User: The target is an HNH endonuclease from Corynebacterium: MKRCTKCGETKGVDGFYRNRSKRDGLSTHCKECDRAFSSAYKEAHWEERCAKQRAYYEDHREELRAYNRDRRALFGEPTTERWREITAKHATRRGRWSEAEDAHLAASTDRVGDDALALSRTYASVERRIARLRRSCVALARDAHRR
The starting binder is: QTVEELISLFNIDPETVKKIVKELKFVKKHEKTFPKEYTDLRADLLYFLGDATPEQVEEMFEAVQ

Predicted structure:
Amino acid sequence: MKRCTKCGETKGVDGFYRNRSKRDGLSTHCKECDRAFSSAYKEAHWEERCAKQRAYYEDHREELRAYNRDRRALFGEPTTERWREITAKHATRRGRWSEAEDAHLAASTDRVGDDALALSRTYASVERRIARLRRSCVALARDAHRR
Amino acid sequence: QTVEELISLFNIDPETVKKIVKELKFVKKHEKTFPKEYTDLRADLLYFLGDATPEQVEEMFEAVQ
Repeated sequence: MKRCTKCGETKGVDGFYRNRSKRDGLSTHCKECDRAFSSAYKEAHWEERCAKQRAYYEDHREELRAYNRDRRALFGEPTTERWREITAKHATRRGRWSEAEDAHLAASTDRVGDDALALSRTYASVERRIARLRRSCVALARDAHRR
Repeated sequence: QTVEELISLFNIDPETVKKIVKELKFVKKHEKTFPKEYTDLRADLLYFLGDATPEQVEEMFEAVQ
């Protein structure tokens, strides 16, 4: 067990990223706090991140094109309705949203469908929760990328 | 259990199985740098394989070499 120095909660060792520069080999902040910081960092460095992504895409351009072409030929194009079907089929989580789930959504820059699968909730429930968090003035990492 | 055997449970013709394995290999090779491509393929397999569970799809990603 280790106490996170940012949020103050005590968590198992699996709640911390590895950090070989530390005496116990673990980060001083829990994974949740580190993810929140990583999201704020990504927001602050948006232009640099975009430039790095473009460069990496160009380095692997032909492989990515082949992968995407073949995937579309096999499976067709993804749509919002397809996301709704997939997430509805596999959603097992219902009811109140936990602080951990809200922290996930606040830090996420993934698509709504990706978050829904990760949280085992429906696409619509994630959409509604995002809207609720915005109304409550919670800063969302995904909103920083709209520019 | 081979990734081909796992996919074949869903009545997929052998040629299509080969194509799916090729996609899984690409995603596995680049999983640290192309996380969106992983989630895209996972969603496609959940849709395309109909009865596949998320656990079965994860087994396919784990089984591919």

Expert: All structures and outcomes here are computed predictions, not experimental measurements.

User: Were the binder to carry phenylalanine in place of Tyr47, how would it fare against the starting template?

Expert: Likely worse. Tyr47, on binder helix 3, rests against target Arg82 and Ile86. Phenylalanine removes only the hydroxyl, yet no reliable pose emerges, suggesting a polar group helps here.

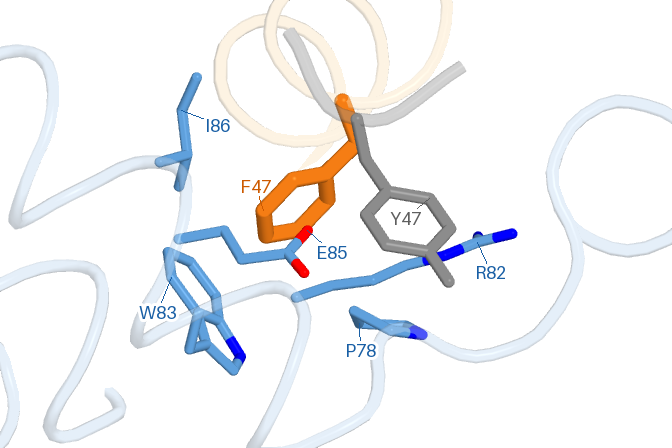
Phenylalanine (orange) in place of Tyr47 (gray), with target residues in blue, including Arg82 and Ile86. Only one of the repeated predictions is pictured each time, with dashes for its possible hydrogen bonds; the text goes by what most predictions agree on, which may be fewer bonds.

User: Is binding gained or reduced with methionine in place of Phe34?

Expert: Greatly reduced, in the prediction. This binder loop residue lies against target Tyr56 and Leu64. Methionine yields no dependable pose, so greasiness without a ring seems insufficient.

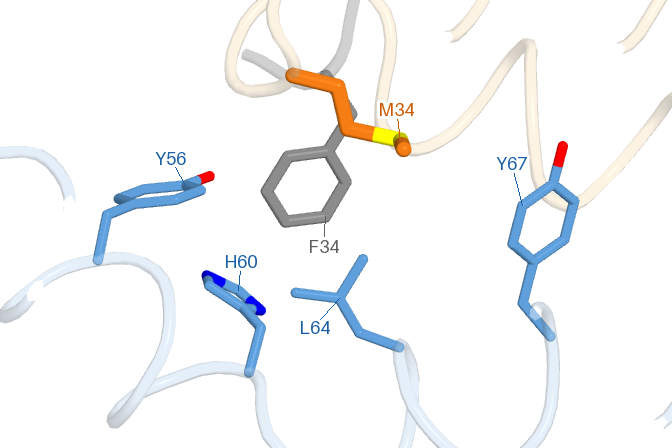
Methionine in place of Phe34, overlaid on the earlier pose near target Tyr56 and Leu64.

User: Does affinity rise or fall with leucine in place of Lys19, threonine of Ile20, isoleucine of Glu23 and arginine of Leu46?

Expert: Predicted affinity falls. In the template, Lys19 meets target Leu74, Ile20 grazes it, Glu23 meets Tyr67 and Asp70, and Leu46 touches Ile86. This candidate's placement is uncertain, leaving the cause unclear.

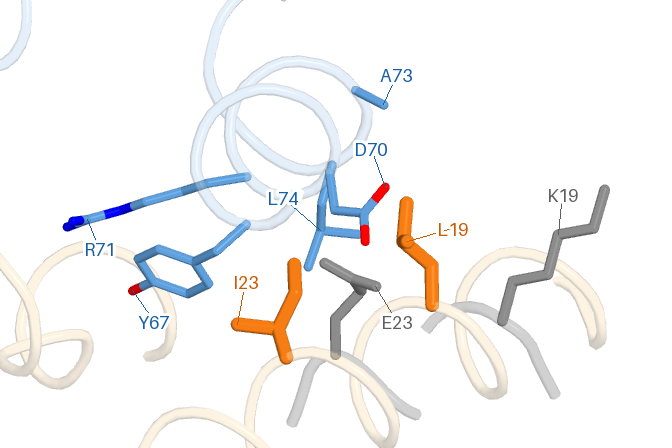
Isoleucine in place of Glu23 and leucine of Lys19, near target Asp70 and Leu74.

User: Is binding lower or higher with leucine in place of Glu37 and glutamate of Tyr47?

Expert: Much lower, as modelled, with no trustworthy pose. Glu37 lies along target Leu64 and Tyr67, and Tyr47's ring covers Ile86. Removing either the first's charge or the second's ring could be responsible.

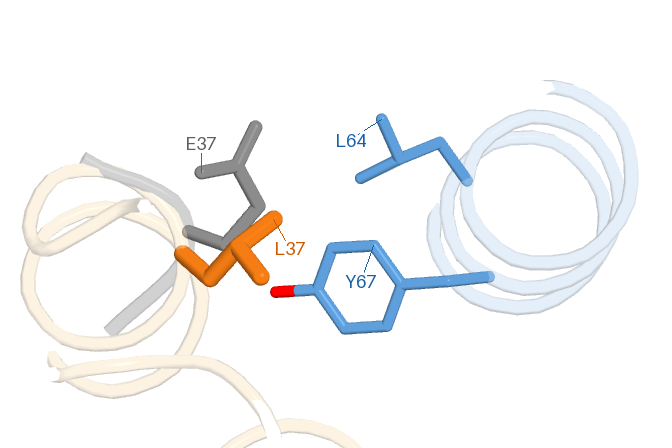
Leucine in place of Glu37, overlaid on the earlier pose near target Leu64 and Tyr67.

User: Does arginine in place of Phe34 weaken binding?

Expert: Yes, sharply, by prediction, and no convincing pose forms. A flexible, charged chain probably cannot replace the ring against target Tyr56 and Leu64. The starting template stays.

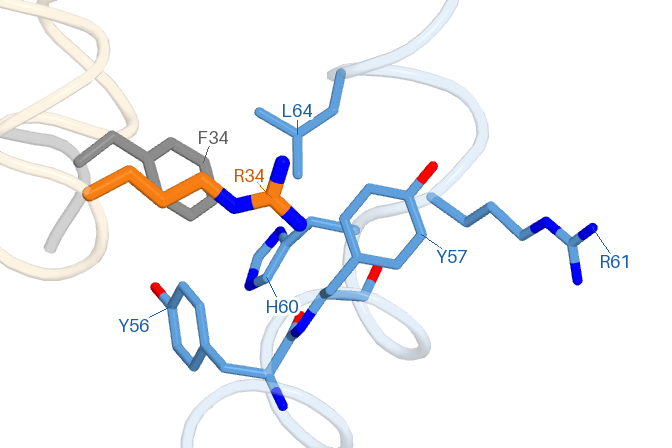
Arginine in place of Phe34, overlaid on the earlier pose near target Tyr56 and Leu64.

User: Assess methionine in place of Glu23 with histidine in place of Thr33.

Expert: Likely to gain affinity. On binder helix 2, Glu23 sits beside the similarly charged target Asp70. Methionine removes that repulsion and extends the contact to Arg71, Leu74 and Phe75. His33 keeps threonine's contact with target Tyr56 and adds hydrogen bonds to Gln53. Either may help, and both enter the template.

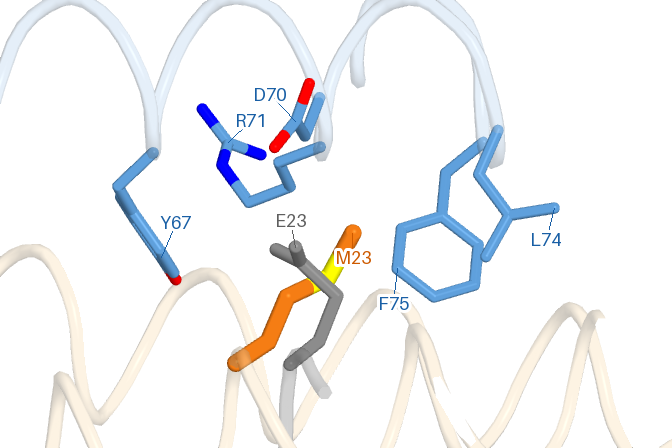
Methionine in place of Glu23, among target Tyr67, Asp70, Arg71, Leu74 and Phe75.

User: How would histidine in place of Phe34, glycine of Leu46, and methionine of both Tyr47 and Pro54 fare?

Expert: Likely far worse than the new template, with no credible pose. The original residues touch target Tyr56, Leu117, Arg82 and His90, respectively. Losing Phe34 fits earlier results, though glycine could also loosen helix 3.

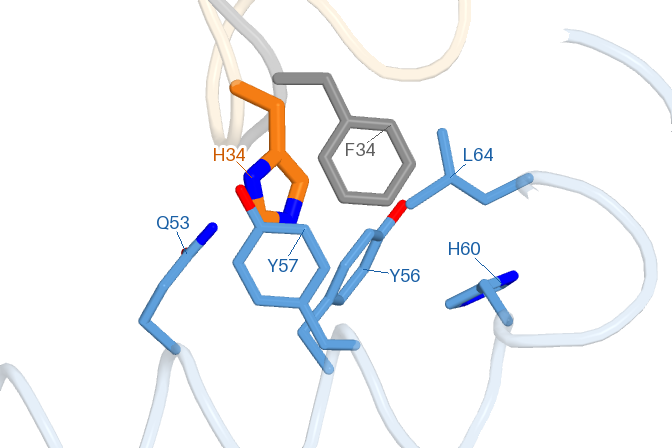
Histidine in place of Phe34, overlaid on the earlier pose near target Tyr56, Tyr57 and Leu64.

User: Is binding gained or reduced with glutamate in place of Lys29, alanine of Glu37, and arginine of both Leu41 and Asp44?

Expert: Reduced, the prediction says. The binder shifts, and positions 29, 37 and 41 let go of target Glu63, Tyr67 and Phe75, respectively. Asp44's salt bridges to target Arg71 and Arg82 give way to an arginine beside Arg71, probably repelling it.

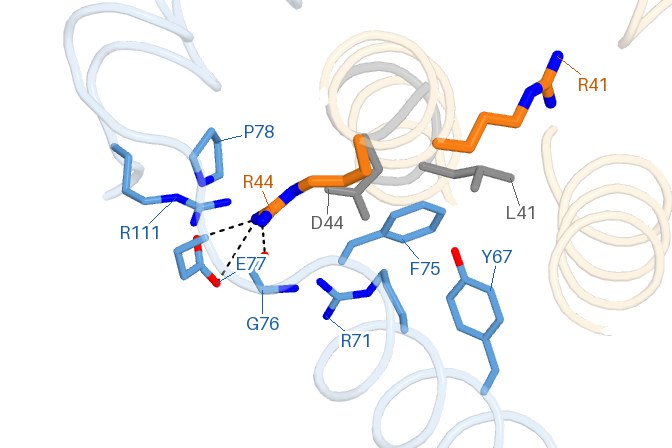
Arginine in place of Asp44 and Leu41, near target Arg71 and Phe75.

User: Explain how affinity responds to glycine in place of Ala43, asparagine of Tyr47, isoleucine of Pro54 and alanine of Val64.

Expert: It gains substantially in the model, and all four join the template. Asn47 retains tyrosine's contacts, adds target Pro78 and hydrogen-bonds to Arg82, which may suit a small polar residue. Gly43 only brushes target Trp83, where alanine rested; Ile54 keeps proline's contact with His90; binder position 64 stays off the interface. Credit cannot be assigned individually.

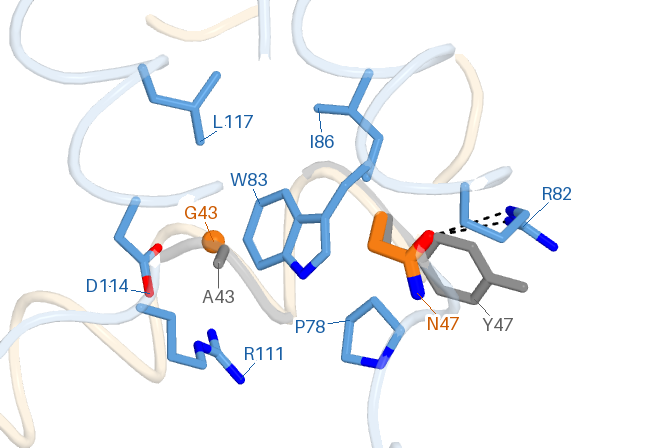
Asparagine in place of Tyr47 and glycine of Ala43, near target Arg82 and Trp83.

User: Is binding lower or higher with glycine in place of Ile12 and histidine of Met23?

Expert: Predicted to be much lower, without a reliable pose. Polar histidine may suit target Leu74 and Phe75 less than methionine does. Ile12 has no lasting target contact, but glycine there could destabilize the binder.

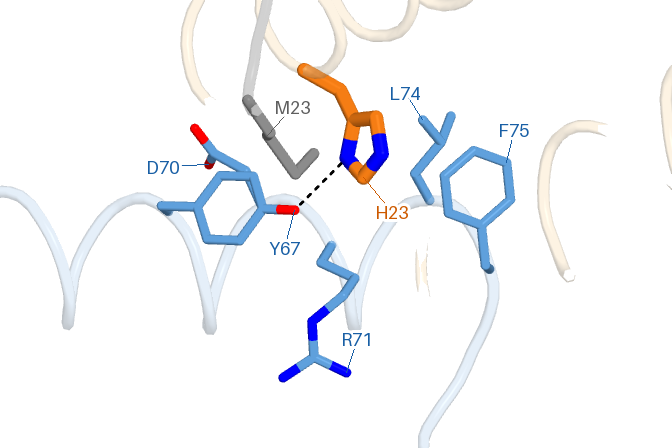
Histidine in place of Met23, near target Tyr67, Leu74 and Phe75.

User: Does phenylalanine in place of both Met23 and Thr39, with methionine in place of His33 and asparagine of Ile54, weaken binding?

Expert: Yes, greatly, as computed. Phe23 keeps methionine's partners, and Met33 still meets target Tyr56. However, position 39 leaves target Asp110 and Asp114, position 54 leaves His90, and binder Asp40 loses a hydrogen bond to Arg111. Those losses may explain the drop.

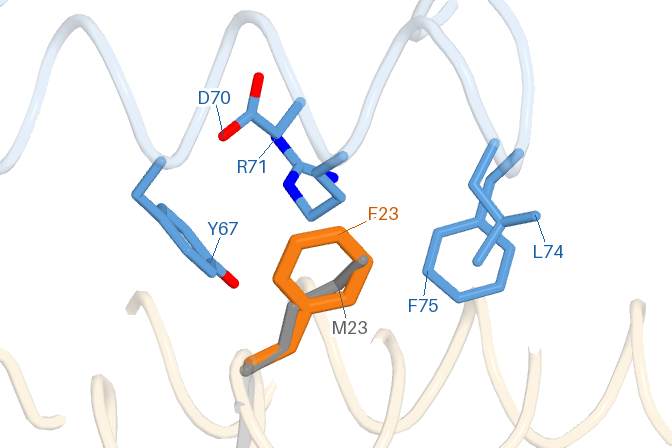
Phenylalanine in place of Met23 near target Tyr67 and Phe75, with the old binder overlaid on the new pose.

User: Assess glutamate in place of Asp40.

Expert: Likely to gain affinity. On binder helix 3, Asp40 pairs with target Arg111 but sits near negative Asp114. Glutamate, one carbon longer, bridges to Arg71 instead and keeps the backbone hydrogen bond to Arg111. Better charge placement plausibly outweighs the binder's lost bonds to target Glu63. Binder Lys36 also pairs with target Asp110. This becomes the template.

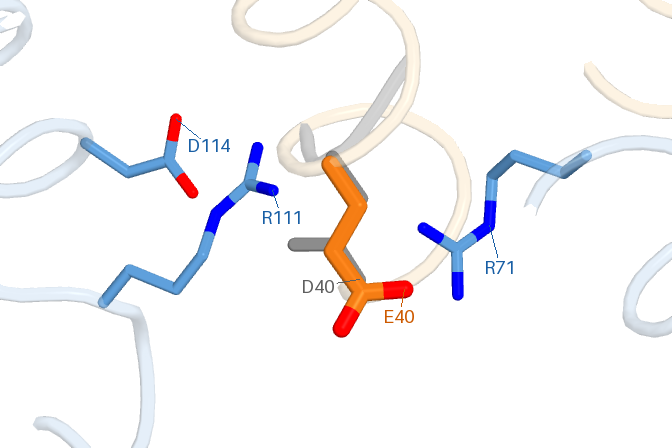
Glutamate in place of Asp40, near target Arg71, Arg111 and Asp114.

User: How would phenylalanine in place of Met23 and proline of Gly50 fare?

Expert: Likely worse than the template. The binder shifts, and Phe23 keeps only target Phe75 of methionine's partners. Gly50's backbone hydrogen bond to target Arg82 disappears, perhaps because proline constrains that loop.

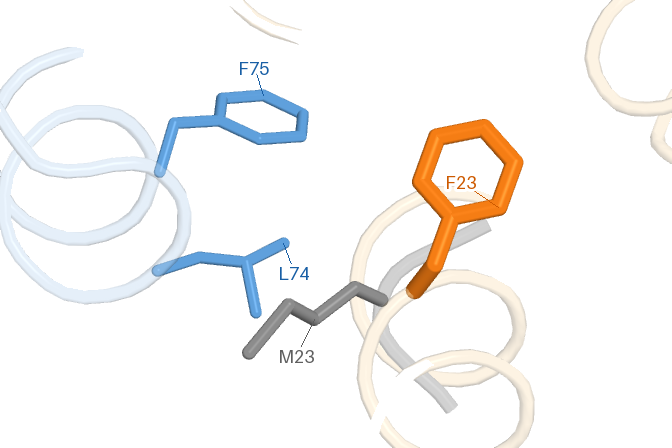
Phenylalanine in place of Met23 near target Leu74 and Phe75, with the old binder overlaid on the new pose.

User: Is binding gained or reduced with glutamate in place of Lys36 and proline of Asp44?

Expert: Heavily reduced, by prediction. Position 36 abandons target Thr109 and Asp110 for His90 as the binder moves. Proline forfeits Asp44's salt bridges to target Arg71 and Arg111, and may distort helix 3.

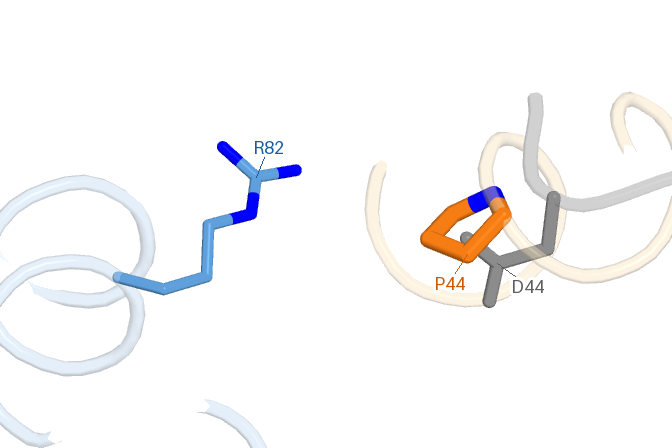
Proline in place of Asp44 near target Arg82, with the old binder overlaid on the new pose.

User: Explain how affinity responds to asparagine in place of Phe34 and tyrosine of Asn47.

Expert: Predicted affinity drops steeply. Asn34 merely skims target Tyr56, losing Tyr57 and Leu64. Tyr47 adds contact with target Ile86, but binder positions 46, 47 and 50 lose their backbone hydrogen bonds to Arg82. Both mutations may contribute.

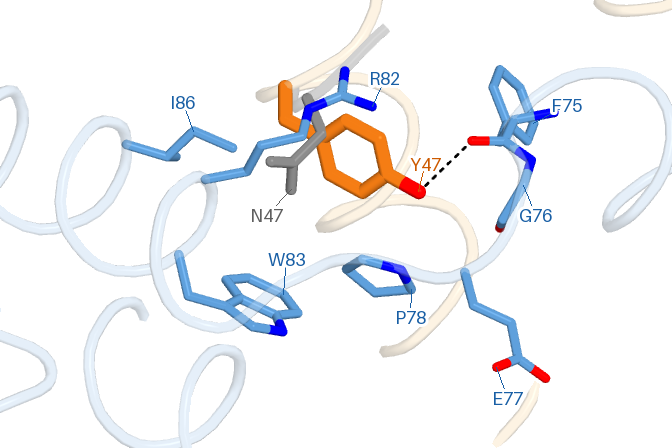
Tyrosine in place of Asn47, near target Pro78, Arg82 and Ile86.

User: Is binding lower or higher with leucine in place of Val27, phenylalanine of His33, aspartate of Lys36 and methionine of Asp51?

Expert: Expected to be far lower, with no dependable pose. Val27 touches target Tyr67, His33 bonds to Gln53, and Asp51 hardly reaches Lys89. Reversing Lys36's charge beside target Asp110 is one plausible cause.

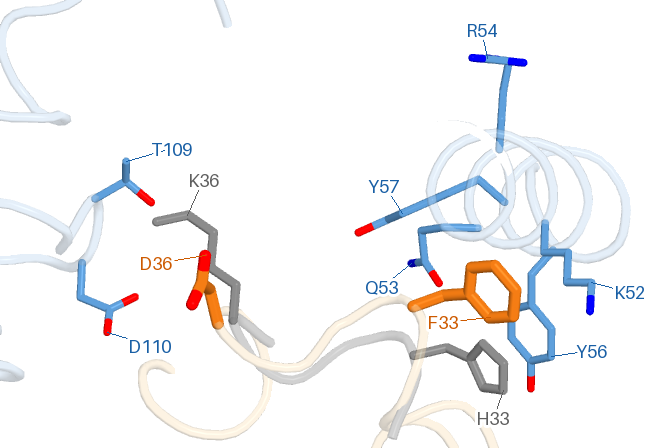
Phenylalanine in place of His33 and aspartate of Lys36, overlaid on the earlier pose near target Tyr56 and Asp110.

User: Does glycine in place of both Leu41 and Ala52, with glutamate in place of Asp44 and proline of Leu46, weaken binding?

Expert: Yes, severely in the model, leaving the pose unresolved. Leu41 and Asp44 cover target Phe75, Leu46 meets Ile86 and Leu117, and Ala52's backbone bonds to Lys89. Glycine and proline could disrupt helix 3, so glutamate's own effect is unknown.

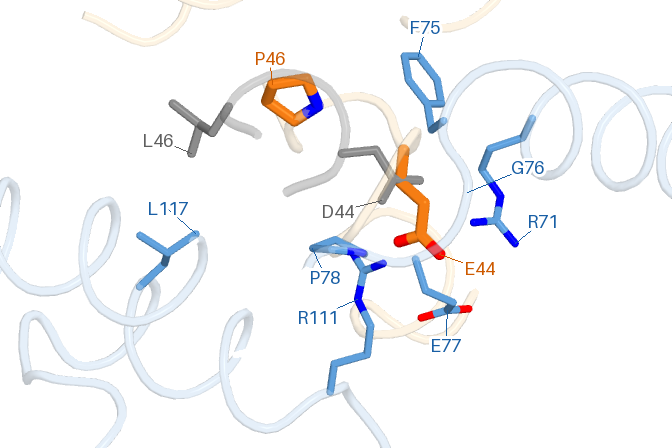
Glutamate in place of Asp44 and proline of Leu46, overlaid on the earlier pose near target Arg71 and Leu117.

User: Assess tyrosine in place of His33 with phenylalanine in place of Asn47.

Expert: Likely to lose affinity. Both keep their predecessors' main contacts, and binder Asp51 gains a salt bridge to target Lys89. Yet binder Leu46 and Gly50 lose their hydrogen bonds to target Arg82, as with Tyr47, hinting that a ring at 47 crowds them.

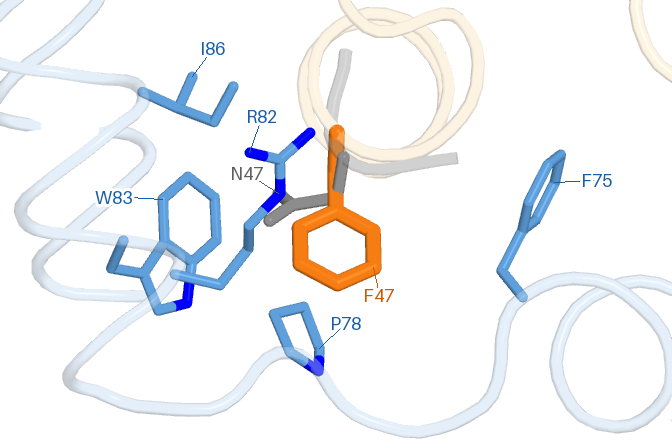
Phenylalanine in place of Asn47, near target Pro78 and Arg82.

User: Which design comes out best, and what does this target want?

Expert: The template carrying Met23, His33, Glu40, Gly43, Asn47, Ile54 and Ala64, predicted to bind far better than the start: QTVEELISLFNIDPETVKKIVKMLKFVKKHEKHFPKEYTELRGDLLNFLGDATIEQVEEMFEAAQ

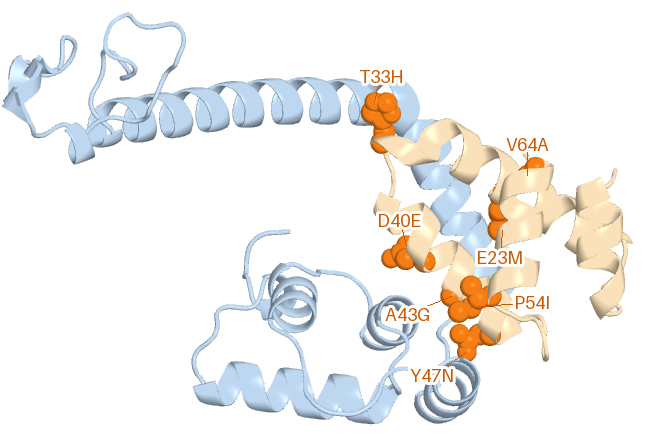
The final complex, target pale blue and binder pale orange, with side chains that differ from the start as orange spheres.

The predictions favor phenylalanine at binder position 34, against target Tyr56, Tyr57 and Leu64, and flexible, nonpolar methionine at 23, spanning Tyr67 to Phe75. Binder Leu41, Leu45 and Phe48 add hydrophobic cover on Phe75.

They also favor matched charges: binder Glu40 and Asp44 facing target Arg71 and Arg111, and binder Lys36 facing target Asp110. Small, polar asparagine at 47 appears to let the nearby backbone bond to target Arg82. Only Phe34, Glu40 and tyrosine's edge over phenylalanine at 47 rest on single mutations.

On these predictions, avoid replacing Phe34, putting rings at 23 or 47, reversing the charge at 36 or 44, and placing proline within helix 3.